Student: The site is a face of strands where tyrosines and aliphatic side chains lie among glutamates and arginines. How does a binder cover the greasy parts while satisfying the charges?

Tutor: That is the problem posed by immunity protein Imm1 from Actinomycetes, here facing a 63-residue minibinder. All structures and binding changes are computed, with no measurement to confirm them.

Student: The target sequence is: MSREPVLRATSESGDVILDPSEDALFMMFEDLEAGDSTYLIVESLTDATGQTYAQSARNDDGTYIVEYRDGRPDRHFGADAQDMRTAHSLIAGWACEIPGWREDVTWRPVSF

The starting binder is: GKYEDYSRIELIAVARRAVKGVPNSSDPEARDLYNAAKKDALYLTRLTPDELRRVIAILEAAQ

Backbone model:
């Protein structure tokens, strides 16, 4: 029997992928790189408040904004990734719980 | 309210449509929101559902 999904990836273009693999997330990043979508968001579905997620968008200069929210609006962190491969590694690391994503860049609180 | 049952993702989509409806609004709040969303692709995606409902109300009133 299938288990309930724990992640949902959504793109600005309207794509939705439940429990995305690293490769599925990479394909979503390819859409950002091509300009076919402006952002992607990966939500934790085990947090009913909707306040646990990671997201990314491509800047005009080819760098990427990468952010994650850790359960509360005041626990929201951002980093800049130099290219698509780095941004994908951070988002996939967060989503798939691969060690290193938290330590490999300097995360800064985002005020808004 | 009109958007009370919307998820955050659904509210983001509504807010993005509403921003597109008010380029160069004379309402200062709507203009500030338009400029913020245009400058930063993740501006709206950081907002809570309550914040998104308020943003949508401002933008729709300015249409």
């Amino acid at each position: 029997m299938s288990r309930e999904p724990v992640l949902r990836a959504t793109s600005e273009s309207g794509d939705v992928i439940l429990d995305p693999s690293e490769d599925a997330l990479f394909m979503m990043f390819e859409d950002l790189e091509a300009g076919d979508s402006t952002y992607l968001i990966v939500e934790s579905l085990t947090d009913a408040t909707g306040q646990t997620y990671a997201q990314s968008a491509r800047n005009d200069d080819g760098t990427y904004i990468v952010e994650y929210r850790d359960g509360r609006p005041d626990r929201h962190f951002g980093a800049d990734a130099q290219d698509m491969r780095t941004a994908h590694s951070l988002i996939a690391g967060w989503a798939c719980e691969i060690p290193g994503w938290r330590e490999d860049v300097t995360w800064r609180p985002v005020s808004f | 309210g009109k958007y009370e049952d919307y998820s955050r993702i659904e509210l983001i989509a509504v807010a993005r449509r509403a921003v597109k409806g008010v380029p160069n609004s004379s309402d200062p709040e709507a203009r500030d929101l338009y400029n913020a969303a245009k400058k930063d692709a993740l501006y709206l995606t950081r907002l809570t559902p309550d914040e998104l409902r308020r943003v949508i109300a401002i933008l729709e009133a300015a249409q």

Is the binder's L42M variant predicted to bind less well than this start?

Tutor: Yes, less well. The binder's L42, in a loop, rests against target Y39, Q55, S56, A57, I65 and E67. Methionine reaches the same residues, so contacts don't explain the loss; perhaps its flexibility costs more to order.

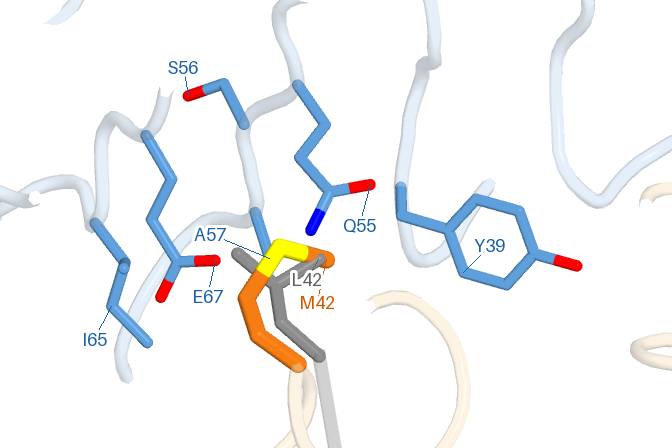
L42M beside target Y39, Q55, A57 and I65, with the old side chain gray, the new one orange and target residues blue. In every panel, a dashed line is a polar contact in that particular model; a bond that most other predictions lack is treated as absent in the text.

Student: Does T45V give the target a stronger predicted partner?

Tutor: No, a far weaker one, with no reliable pose. In the same loop, T45 touches target Y39 and I41 and hydrogen-bonds to Q55 and, through backbone, Y53. Valine has a similar shape but no hydroxyl, suggesting that this polar group matters.

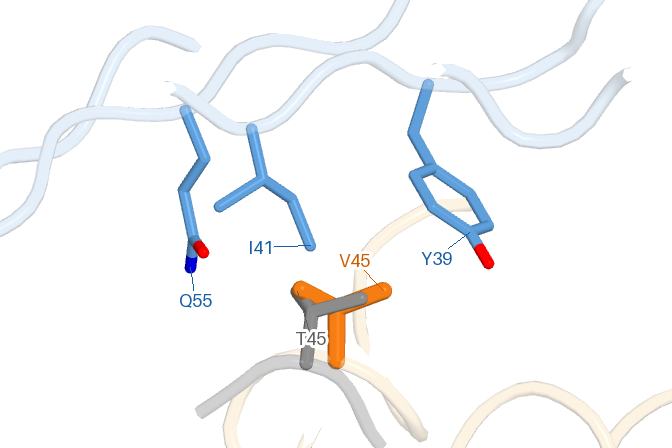
T45V with target Y39, I41 and Q55.

Student: Is predicted binding lower or higher after Y43F?

Tutor: Higher, so this becomes the running best. Neither ring holds a steady contact with the target, and binder R16 even loses its hydrogen bond to target T38. The contacts leave the gain unexplained.

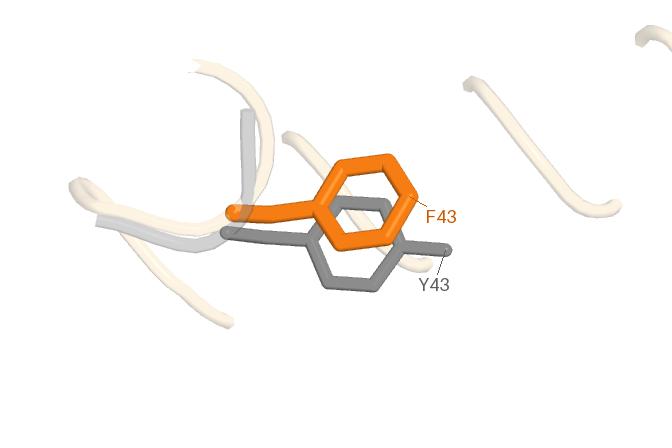
Y43F, with no target residue close enough to draw.

Student: Which way does modelled affinity move with A36K?

Tutor: It stays about level, and the swap is not kept. Neither alanine nor lysine at this second-helix position engages the target.

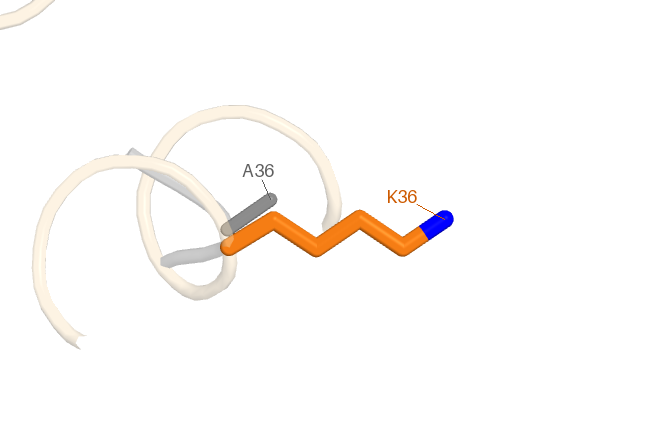
A36K, with no target residue in range.

Student: Is I12F expected to enhance or reduce affinity?

Tutor: To reduce it greatly, and the model finds no convincing placement. I12, on the first helix, only grazes target Y39 and I41. Light contact need not mean spare room, and the ring probably crowds the interface.

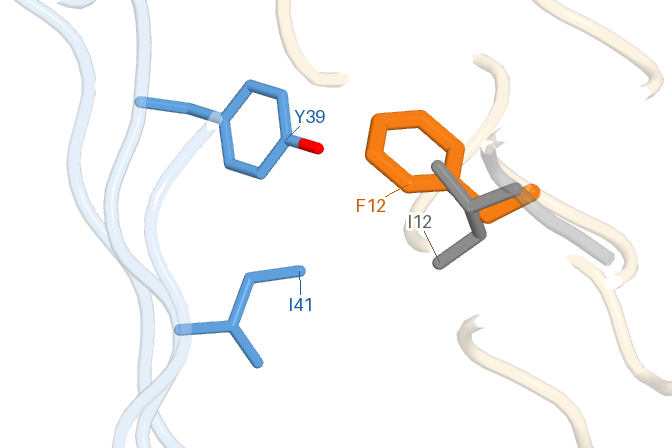
I12F with target Y39 and I41.

Student: Imagine the running best with G21Y and I58V. How would predicted affinity compare?

Tutor: It is lower. These positions, in the first and third helices, make no lasting target contact before or after. The binder's own fold may be affected, but neither swap can be singled out.

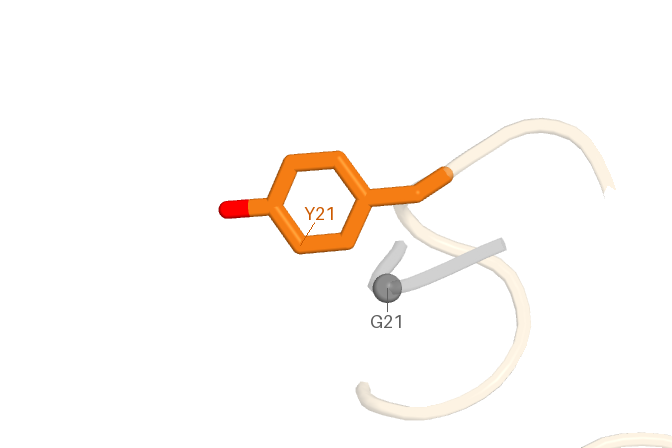
G21Y, with no target residue near enough to show.

Student: Is the T45H variant predicted to bind less well than the running best?

Tutor: Yes, far less well, with no trustworthy pose. Histidine can hydrogen-bond, but its ring is much larger than threonine. Taken with valine, this suggests the spot by target Y39, I41 and Q55 needs both small size and a hydroxyl.

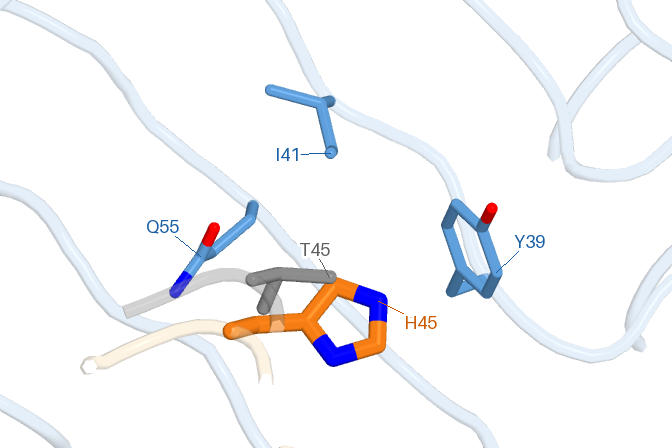
T45H with target Y39, I41 and Q55.

Student: Do R16L and L42M together make a stronger predicted partner?

Tutor: No, a far weaker one. On the first helix, R16 forms a salt bridge with target E12 and lies against Y39; leucine merely touches E12. M42 and binder I12 pick up contact with target Y39. The lost bridge plausibly hurts, but L42M was already unfavorable alone.

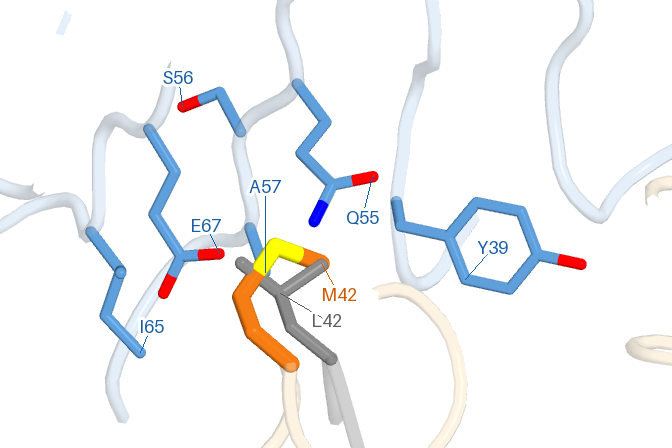
L42M with target Y39, Q55, S56, A57, I65 and E67.

Student: Is modelled binding lower or higher after A41P?

Tutor: Higher, making this the running best. In the binder's loop, alanine only brushes target T38, Y39 and A57, whereas proline settles against A57 and I65. Its ring likely suits that nonpolar patch and may stiffen the loop.

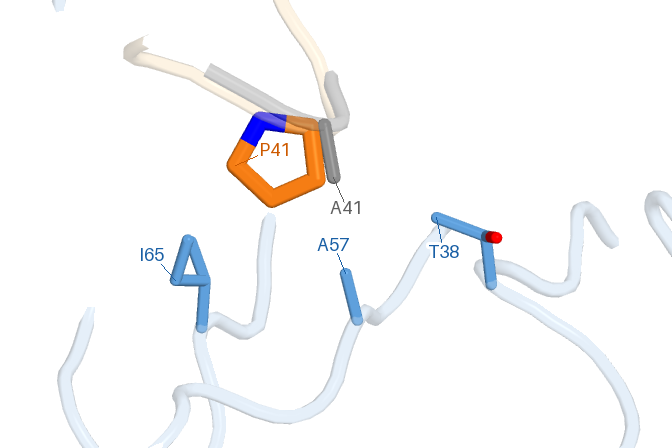
A41P with target T38, A57 and I65.

Student: Where does predicted affinity go with P41E?

Tutor: Downward. Glutamate contacts target T38 and hydrogen-bonds to it, but abandons A57 and I65. The new bond apparently cannot repay the loss of proline's packing.

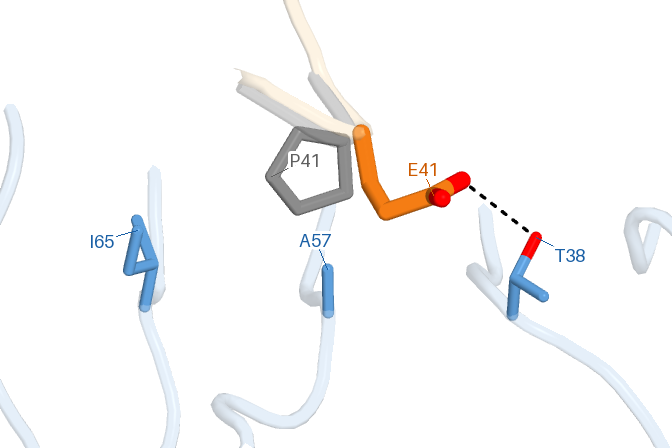
P41E with target T38, A57 and I65.

Student: Are V14A and P41A together expected to enhance or reduce affinity?

Tutor: To reduce it. Position 14, in the first helix, has no stable target contact either way. A41 returns to skimming the surface, and binder R46 loses its packing against target E67. Undoing the proline could account for this, though V14A may contribute.

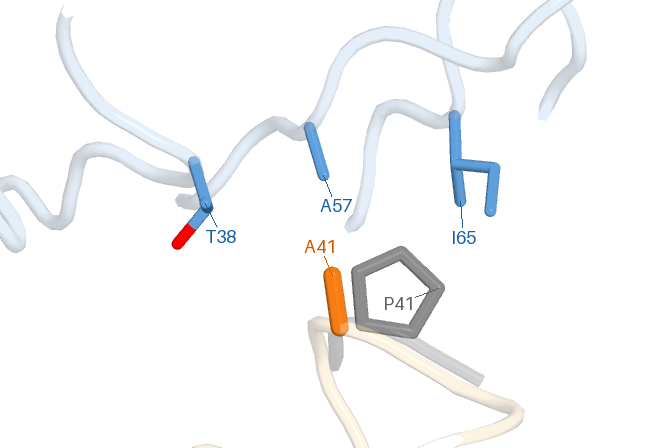
P41A with target T38, A57 and I65.

Student: Suppose only R8Q and R16F differ from the running best. How would modelled affinity compare?

Tutor: It is far lower. The binder's R8, on the first helix, trades its salt bridge with target E43 for glutamine's hydrogen bonds to Q51 and Y53. F16 keeps contact with target Y39 but loses the E12 bridge, and binder L42 slips off Y39. Losing both charge pairs is a likely cause, though their shares are unknown.

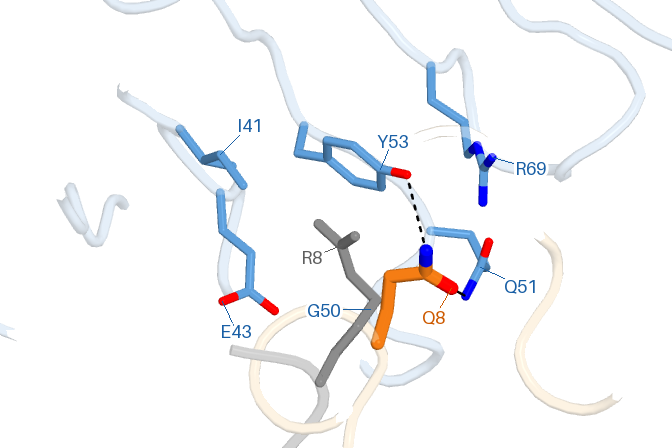
R8Q with target E43, Q51, Y53 and their neighbors.

Student: Is the D27S variant predicted to bind less well?

Tutor: No, about as well, and D27 stays. This loop position makes no steady target contact with either side chain.

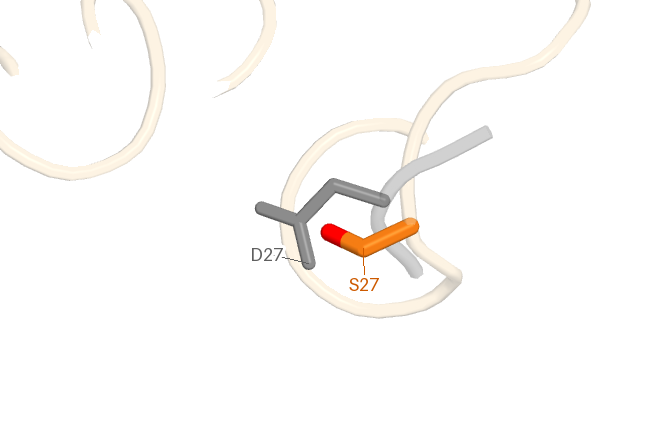
D27S, with no target residue close enough to draw.

Student: Does R8M offer the target a stronger predicted partner?

Tutor: No, a much weaker one. Methionine lies against target G50 and Y53 but cannot pair with E43. Binder R16 also loses its bridge to target E12, and binder I9 leaves target T10, while binder T45, L47 and T48 gain contacts. The arginine's charge may therefore help position the whole helix.

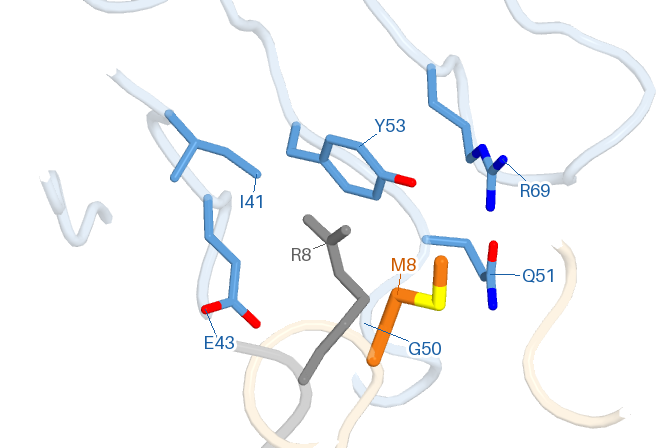
R8M with target E43, G50, Y53 and their neighbors.

Student: Is predicted binding lower or higher after L42F?

Tutor: Far lower, with no dependable pose. Leucine nestles among target Q55, A57, I65 and their neighbors, where a rigid ring may not fit. Since methionine also falls short, shape seems to matter beyond greasiness.

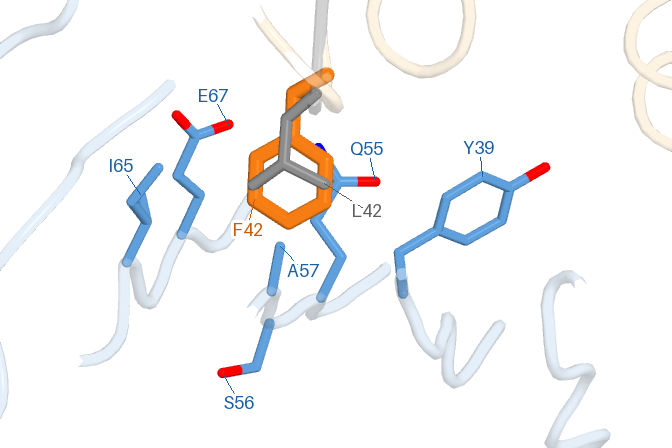
L42F with target Y39, Q55, S56, A57, I65 and E67.

Student: Which way does modelled affinity move with I9S and R46I?

Tutor: Sharply downward, leaving the pose uncertain. I9, on the first helix, covers target T10, I41 and E43. In the loop, R46 lies along target H76, V110 and F112, forms a salt bridge with E67 and has a backbone hydrogen bond to R69. Serine offers less surface and isoleucine lacks charge and reach, so either could be responsible.

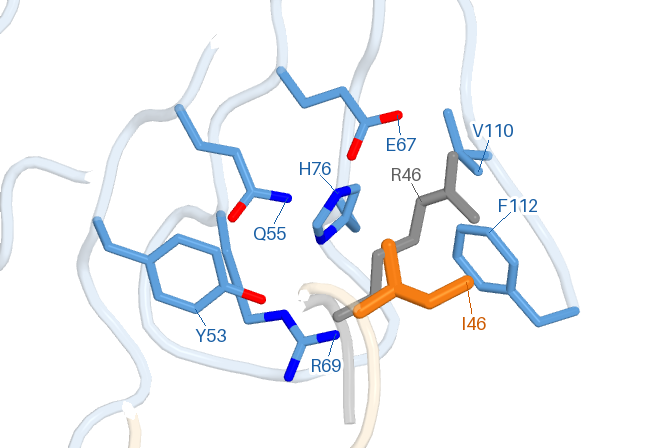
R46I with target E67, R69, H76, V110 and F112.

Student: Are I9T and T48D together expected to enhance or reduce affinity?

Tutor: To enhance it, giving a new running best. T9 keeps contact with target T10 and E43 but releases I41. In the loop, T48 hardly reaches target Q51, R69 and P73, while aspartate hydrogen-bonds to Q51 and forms a salt bridge with R69. Binder K20 gains a bridge to target E12, although binder L42 leaves Y39 and T45 loses its backbone bond to Y53. The new charge pairs are a plausible reason, but neither swap is tested alone.

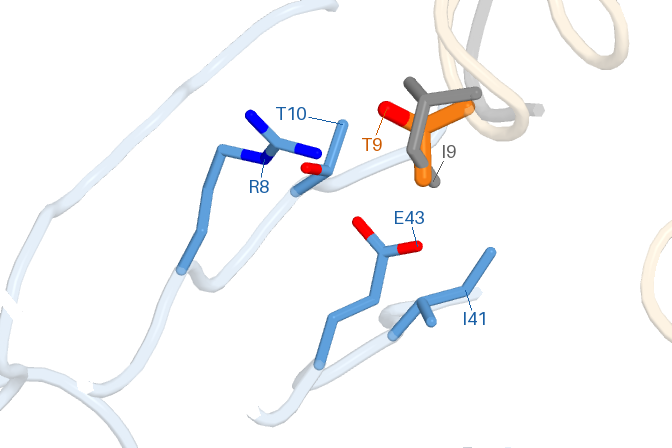
I9T with target R8, T10, I41 and E43.

Student: Which design is best overall?

Tutor: That one, carrying Y43F, A41P, I9T and T48D. It is predicted to bind far better than the start, with a confidently modelled interface.

Its sequence is: GKYEDYSRTELIAVARRAVKGVPNSSDPEARDLYNAAKKDPLFLTRLDPDELRRVIAILEAAQ

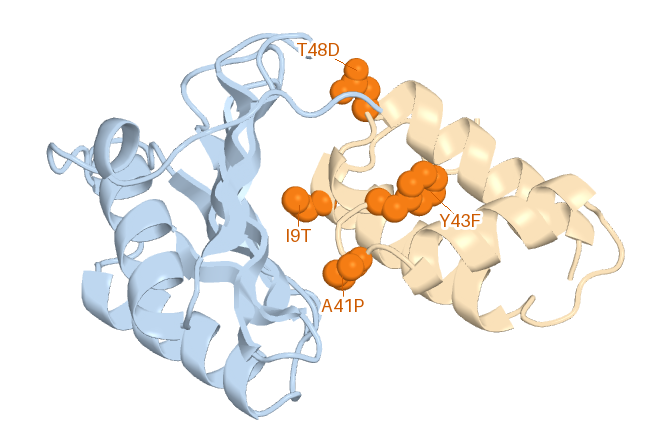
The final complex, with the target pale blue, the binder pale orange and side chains that differ from the start as orange spheres.

Student: What does this target want from a binder?

Tutor: The predictions favor a snug center surrounded by complementary charges. In the binder's loop, that means proline at 41 against target A57 and I65, leucine at 42, and threonine at 45 bonding to target Q55. On the first helix, isoleucine at 12 sits against target Y39.

Around these, they favor binder R8 facing target E43, binder R16 and K20 facing E12, R46 facing E67, and D48 facing R69 and Q51. Of those charges, only R8 is tested alone. Threonine at 9 is favored in company with D48, and phenylalanine at 43 helps for reasons the contacts don't show.

They disfavor rings at binder positions 12, 42 and 45, methionine at 42, glutamate at 41, removing the hydroxyl at 45, and neutral replacements for the interface arginines.